Minibinder variants against a YCII-related protein from Sagittula

A phenylalanine stands out among the small alanines and threonines on one helical face of the target, a YCII-related domain-containing protein from Sagittula. A helical minibinder of 77 residues lies across this face. Every structure and every effect on binding described here is a computer prediction, with nothing measured.

Target sequence: MLIPEGHHLFIIDLTYVAGAEKIDLHRTAHMAFVATCLADGFILLSGPKVPRDGGVIVAVARDLAAAQARMAEDPFVIHGLVAVTYTEVDPGTRHPTLRDL

Starting binder: STPEEEEAAAEVPLLMEEFLRLVEEVLEEGDEEARLTAEYLYSLRERVANEMSPVKARRVLRVMIAILRQFLEEAAQ

In silico complex, binder last:
Amino acid sequence: MLIPEGHHLFIIDLTYVAGAEKIDLHRTAHMAFVATCLADGFILLSGPKVPRDGGVIVAVARDLAAAQARMAEDPFVIHGLVAVTYTEVDPGTRHPTLRDL
Amino acid sequence: STPEEEEAAAEVPLLMEEFLRLVEEVLEEGDEEARLTAEYLYSLRERVANEMSPVKARRVLRVMIAILRQFLEEAAQ
Repeated sequence: MLIPEGHHLFIIDLTYVAGAEKIDLHRTAHMAFVATCLADGFILLSGPKVPRDGGVIVAVARDLAAAQARMAEDPFVIHGLVAVTYTEVDPGTRHPTLRDL
Repeated sequence: STPEEEEAAAEVPLLMEEFLRLVEEVLEEGDEEARLTAEYLYSLRERVANEMSPVKARRVLRVMIAILRQFLEEAAQ
């Protein structure tokens, strides 16, 4: 089960607040953060927003503090390149193909 | 423990050794973007070693190794 008992989803909105050159320098390290978090189960999916002023991470954590602690390790956050907002979701209604998330 | 956990526990030290070797190569041969990435990945080593189950650690190490190998392949071209 990708969302264990006692855990919630977090919709994490990242909006760029730095110039493209600085973001580009750290983009690959940010993608490494995303890839390792996919592997360890913190991140379920992520992608660029439309329009591409940042991205969204869909994550799993016990509470907001845990999600914030993990996001503090994101190179984009470490270098002050994004503004971050969190929406905590108790995902009660699901499409049948996602029931086992 | 399960057979899968036992297999992973045996593999993790070998994967960690390979990972650390690749970090050194990327820090020496990579451009700034690659070096920043390797430094980030290196910072995860203690959590991987001390805070993850063997199966999860193996999965994460394989991802980290794949990322570093891609940089070295690109540097060789």

The phenylalanine is target F33, which joins target A32 and P75 in contacting binder Y40. The binder's second helix runs from target L25 and T28 to the charged residues R70 and E73. Its third helix lies along target T28, A32, A35, T36, A39 and D40. Each variant is built on the best design so far, the parent, and compared with it. Replacements always refer to the binder.

The first variant, V60K, gives a large predicted loss. In the third helix, valine rests against target T36, A39 and D40. Lysine forms a salt bridge with D40, but gives up A39 and brings its positive charge close to target R70. The new ion pair apparently cannot pay for the poorer fit and the repulsion.

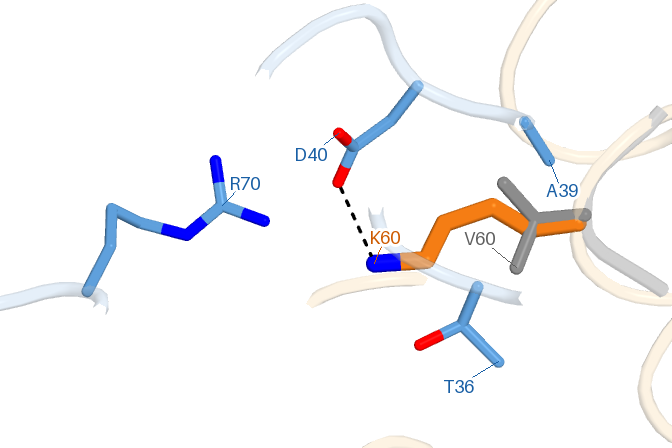
V60K beside target T36, A39, D40 and R70, with the old side chain gray, the new one orange and target residues blue. The close-ups each come from a single predicted structure, whose polar contacts are dashed; only those that persist from model to model count as bonds in the text.

Y40M comes out far behind in the prediction. The tyrosine ring on the second helix covers target A32, F33 and P75, whereas with methionine the binder cannot be placed reliably. Methionine is hydrophobic too, so the result suggests that this patch needs the flat, rigid face of a ring.

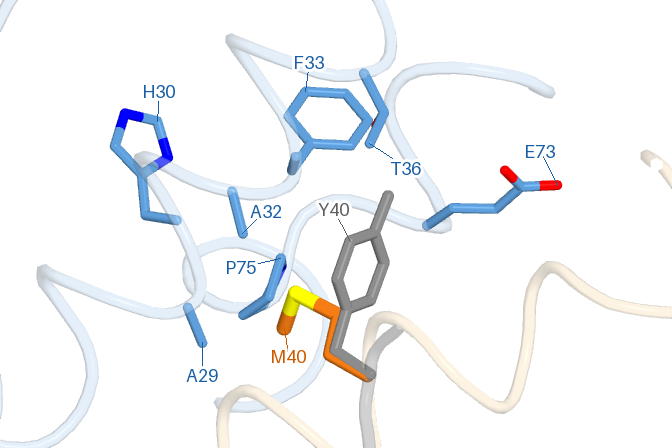
Y40M laid onto the parent's pose, near target A32, F33 and P75.

Together, E29K, E33S and K56R bring a predicted gain. Position 29, in the first helix, makes no lasting contact as either residue. Serine at 33 keeps the glutamate's hydrogen bond to target T28 with less surface contact. Arginine at 56, like lysine, lies against target D40 and hydrogen bonds to its backbone. These small differences do not explain the gain, and no one replacement can take the credit. All three enter the new parent.

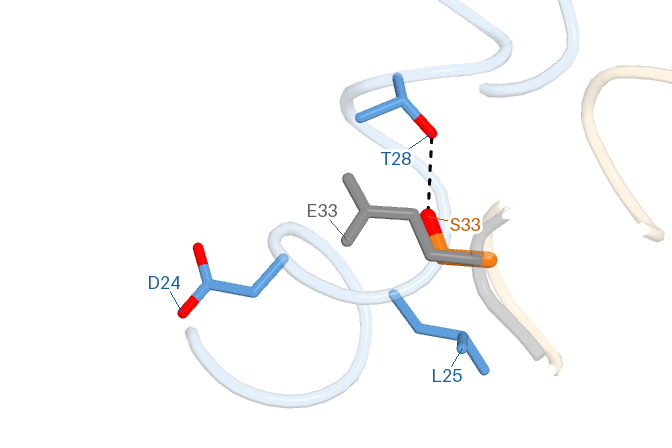
E33S with target D24, L25 and T28.

With L41R, the predicted loss is large. Leucine on the second helix meets the methyl group of target A32, and the arginine variant has no dependable binding geometry. A long, charged side chain is probably hard to accommodate against this small nonpolar spot. The parent stays.

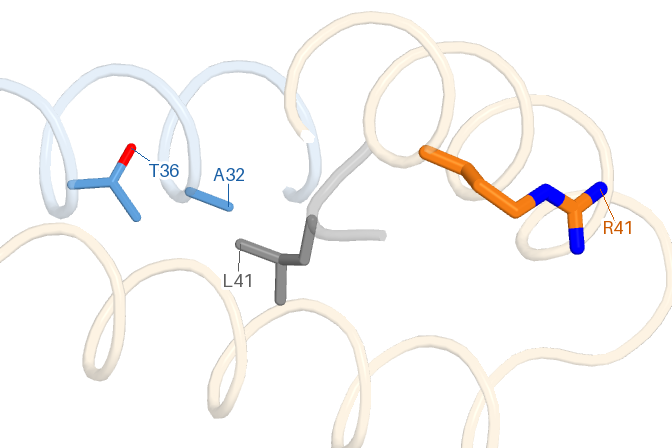
L41R superimposed on the parent's pose, with target A32 and T36.

The combination L44Q, M64W and Q70R comes out about level in the prediction. Glutamine at 44 leaves the leucine's contact with target T36 and only grazes target E73. Tryptophan at 64 lies against T36 and hydrogen bonds to it, where methionine hardly reached it. Binder position 70 stays clear of the target. Meanwhile, binder Y40 trades its contact with target A32 for a hydrogen bond to the backbone of E73, and binder R47 settles against target R70. The changes may offset one another, and none is kept.

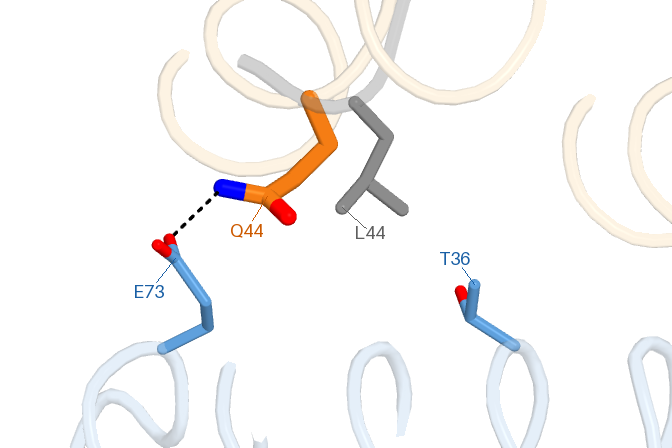
L44Q with target T36 and E73.

R59Y falls far behind in the prediction. Arginine on the third helix both touches target A39 and hydrogen bonds to its backbone, while tyrosine only touches it. Binder R56 picks up a bond to that backbone, but binder S33 loses its bond to target T28, and binder V60 parts from target T36. Arginine's reach and hydrogen bond donors seem to help seat the whole binder.

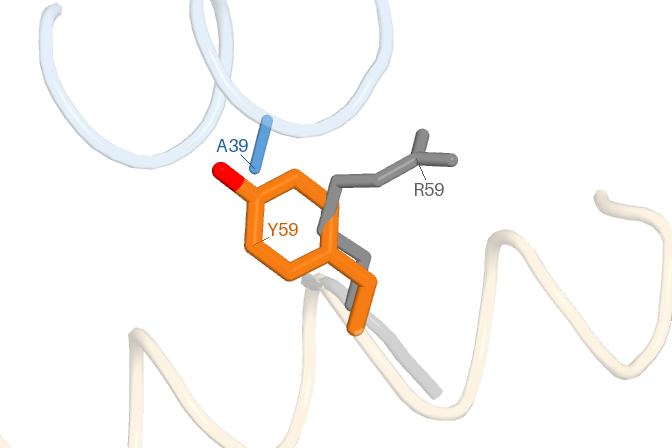
R59Y next to target A39.

Pairing T37I with Y40H produces a large predicted loss. Binder T37 normally nestles against target T28 and A29, hydrogen bonding to the former and to the backbone of the latter. Isoleucine has no hydroxyl for this, and histidine offers a smaller, more polar ring to target A32, F33 and P75. No trustworthy complex emerges, and either replacement could be responsible.

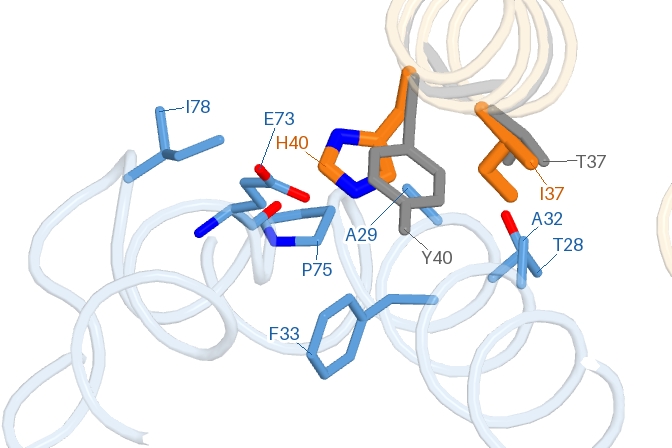
T37I and Y40H laid onto the parent's pose, with target T28, A29, A32, F33 and P75.

S33E, Y40H and R56K together also come out far behind in the prediction. Glutamate at 33 touches target T28 without the serine's hydrogen bond, histidine does not hold the tyrosine's aromatic patch, and lysine at 56 loses target D40. Binder L41 and R59 also slip off target A32 and A39, respectively. Since E33 and K56 both engaged the target in the starting design, histidine is the likeliest cause.

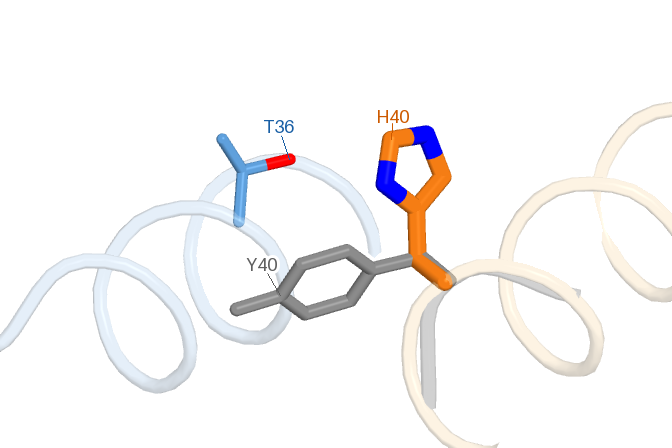
Y40H near target T36, with the old binder laid onto the new pose.

Y40F comes out ahead in the prediction. Phenylalanine covers the same target residues as tyrosine, A32, F33 and P75, so the contacts alone do not explain the gain. Only the hydroxyl has gone, and a plausible reading is that this nonpolar patch prefers a ring with no polar group to satisfy. The variant becomes the parent.

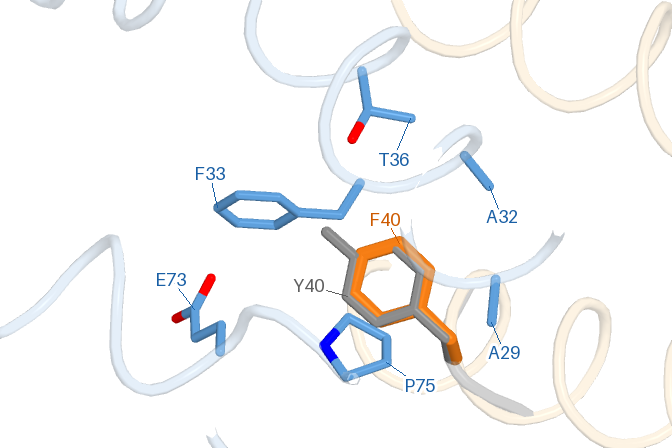
Y40F with target A32, F33 and P75 among the surrounding residues.

For L36F with R59Y, the result is a large predicted loss. Phenylalanine at 36, early in the second helix, keeps the leucine's contact with target L25 and extends to target H26. Tyrosine at 59 again lacks the bond to the backbone of target A39, and binder V60 again leaves target T36. R59Y was costly alone, so L36F need not be harmful, but it does not rescue the variant.

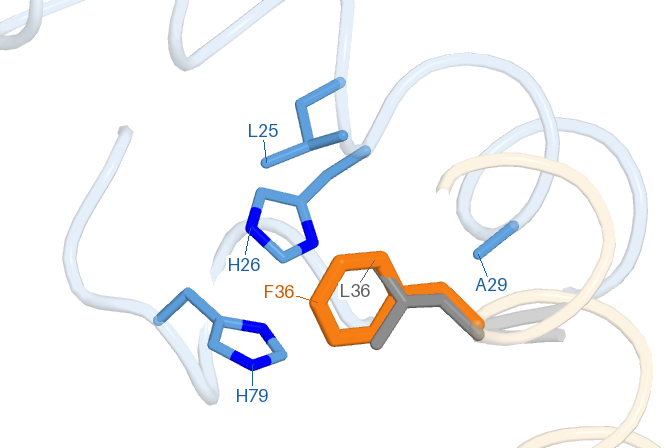
L36F beside target L25, H26, A29 and H79.

T37V and R56K put the next variant far behind in the prediction. Valine has nearly the shape of threonine and still fits against target T28 and A29, but cannot hydrogen bond to the A29 backbone. Lysine at 56 keeps the contact with target D40 and adds a backbone hydrogen bond there, while binder L41 loses target A32. The missing hydroxyl at 37 is the stronger suspect, though it is not isolated.

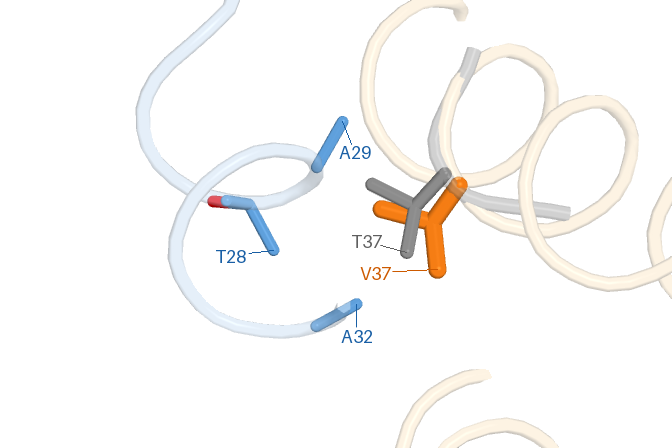
T37V with target T28, A29 and A32.

A large predicted loss follows from F40I, R47K and F71V. Isoleucine at 40 reaches only target P75, abandoning target A32 and F33. Valine at 71, in the third helix, merely brushes target T28, which phenylalanine covered. Lysine at 47 preserves the salt bridge to target E73 and lies against the like-charged target R70. Binder V60 also loses target T36. Shrinking the two aromatic side chains probably matters more than exchanging one positive residue for another.

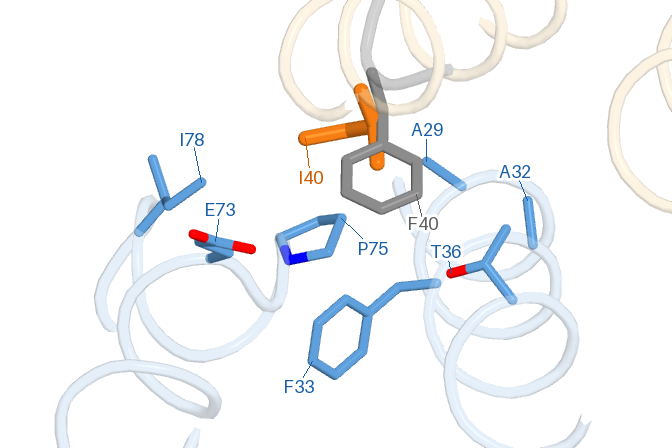
F40I with target residues including A32, F33 and P75.

L44F with R59H comes out behind in the prediction. Phenylalanine at 44 meets target T36 as leucine did. Histidine at 59 touches target A39 without the arginine's backbone hydrogen bond. Binder R47 gains contact with target R70, while binder V60 loses target T36. The pattern echoes R59Y and points to position 59, although the bulkier residue at 44 may contribute.

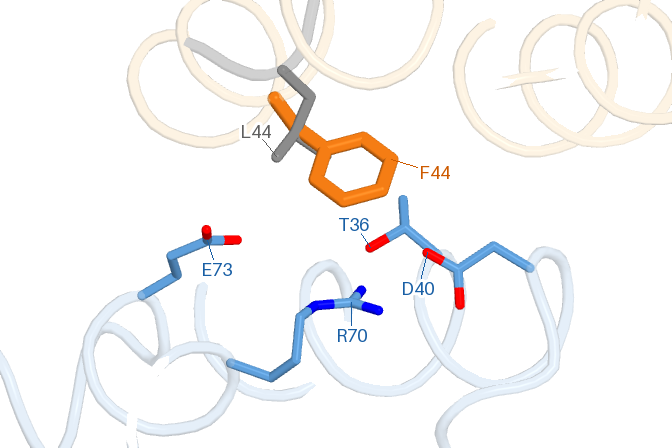
L44F among target T36, D40, R70 and E73.

The set E32I, T37I and R56K yields a large predicted loss. In the parent, binder E32 lies against target L25, binder T37 bonds to the backbone of target A29, and binder R56 touches target D40. The variant's placement is too uncertain to say what replaces these contacts. Removal of the hydroxyl at 37 is again a feature of a losing variant, but the other replacements cannot be cleared.

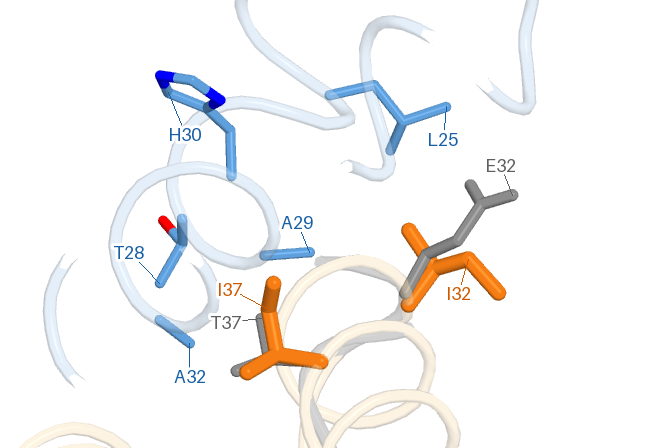
E32I and T37I superimposed on the parent's pose, near target L25, T28, A29 and A32.

R59Q, V63E and I67K leave the binder far behind in the prediction. Binder V63 and I67 present a nonpolar stripe of the third helix to target A35 and A32, and binder R59 holds target A39. After the replacements, no convincing arrangement is found. Charged groups facing alanines would shed water without finding a partner, a likely penalty on top of shortening residue 59.

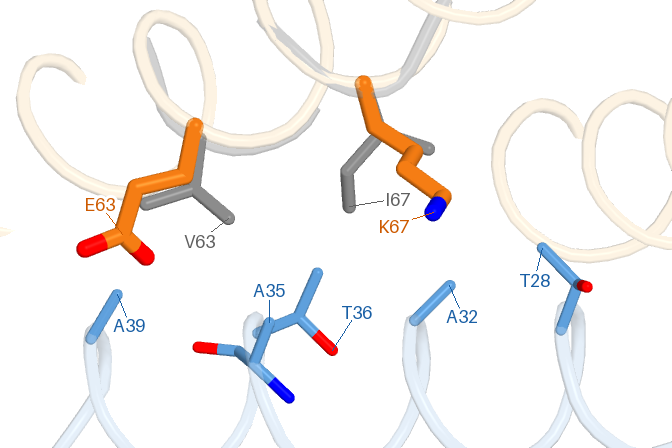
V63E and I67K laid onto the parent's pose, with target T28, A32, A35, T36 and A39.

F40W plus R59W registers a large predicted loss. Tryptophan at 40 retains target A32, F33 and P75 and adds a hydrogen bond to the backbone of target E73. Tryptophan at 59 touches target A39 but, like the other rings tried there, misses its backbone. That could account for the loss, leaving the merit of F40W itself open.

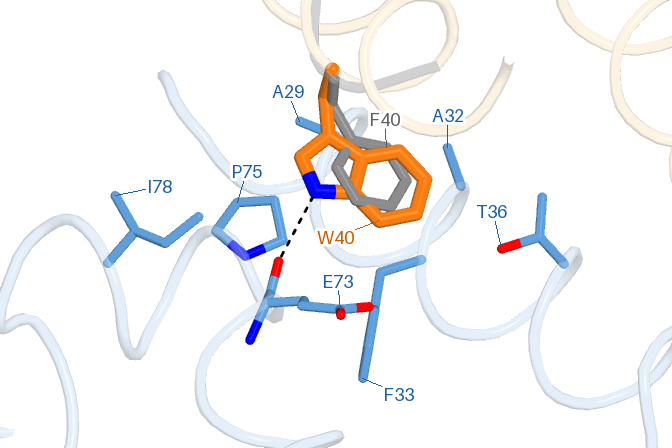
F40W with target A32, F33, E73 and P75 among its neighbors.

With L44H and V63D, the variant comes out far behind in the prediction. The parent's leucine and valine contact target T36 and A35, respectively, and the variant has no reliable placement. Position 44 took glutamine earlier without an overall loss, so suspicion falls more on the aspartate, which puts a charge against an alanine and is also a poor helix former.

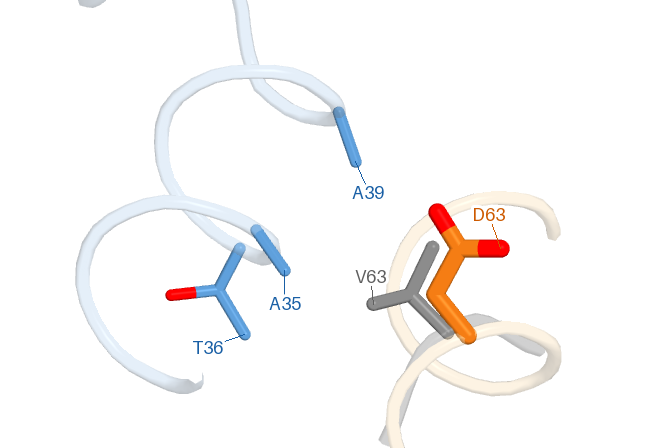
V63D superimposed on the parent's pose, beside target A35, T36 and A39.

V63I gives a predicted loss. Isoleucine meets target A35 just as valine does, but binder L41 loses its contact with target A32. The extra carbon may prop the binder slightly away from this flat surface, which would make size important here even among nonpolar residues.

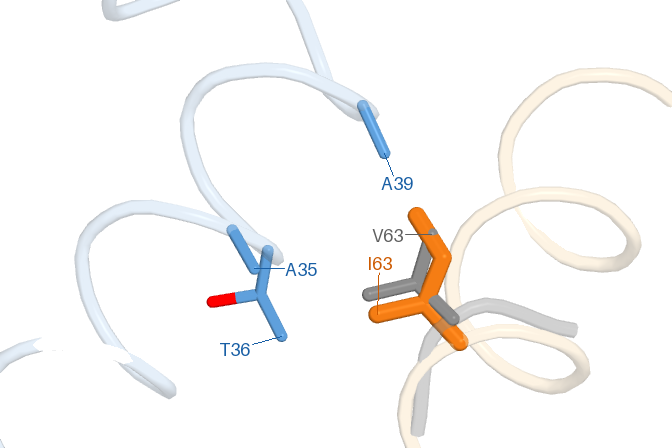
V63I with target A35, T36 and A39.

L44Q with E51D delivers a predicted gain. Glutamine gives up the leucine's contact with target T36 and this time hydrogen bonds to target E73, a natural partner for its amide. Binder M64 now rests on T36, and binder R47 lies against target R70. Loop position 51 has no persistent contact as either acid. The new bond is an attractive explanation, but L44Q brought no net gain in different company, and E51D may help by shaping the loop. Both are kept.

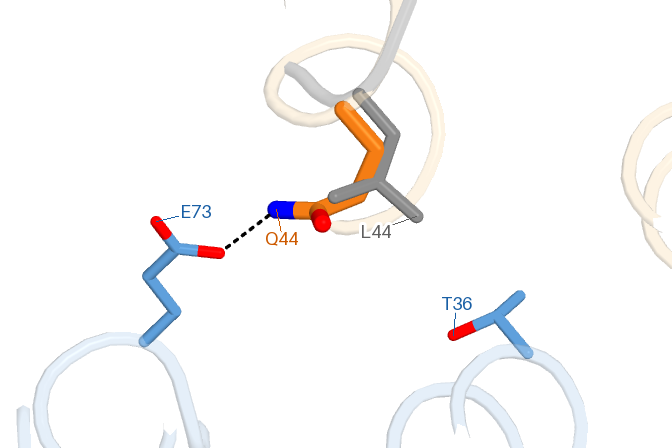
L44Q alongside target T36 and E73.

That variant is the best overall. It carries E29K, E33S, Y40F, L44Q, E51D and K56R, and comes out far ahead of the starting design in the prediction, with a confidently modelled interface.

Final binder: STPEEEEAAAEVPLLMEEFLRLVEEVLEKGDESARLTAEFLYSQRERVANDMSPVRARRVLRVMIAILRQFLEEAAQ

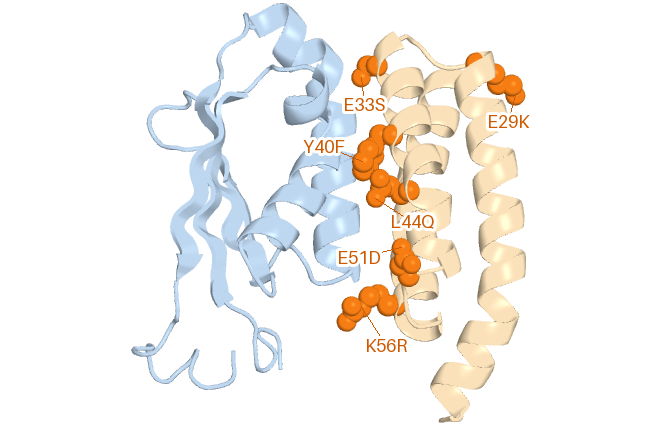
The whole final complex, with the target pale blue, the binder pale orange and side chains that differ from the start as orange spheres.

Against this target, the predictions favor a closely fitted nonpolar center with polar contacts around it. Binder position 40 wants an aromatic ring over target A32, F33 and P75, with phenylalanine ahead of tyrosine. Around it, binder L41 and I67 cover target A32, binder V63 meets target A35, and binder V60 spans target T36, A39 and D40. The two valines appear well sized for this shallow surface. Binder L36 on target L25 and binder F71 on target T28 extend the nonpolar contact, though neither is tested alone.

At the edges, the predictions favor side chains that can hydrogen bond to the target's backbone: threonine at 37 for target A29, and arginine at 59 for target A39. The best design also places arginine at 56 against target D40, and glutamine at 44 and arginine at 47 against target E73, on less direct evidence.

The predictions argue against charges at 41 and 60, and probably at 63 and 67, and against extra bulk at 63. They also disfavor methionine at 40, and likely histidine or isoleucine there, along with a ring at 59 and probably any loss of the hydroxyl at 37. A new salt bridge or hydrogen bond appears to be a poor trade when it disturbs this fit.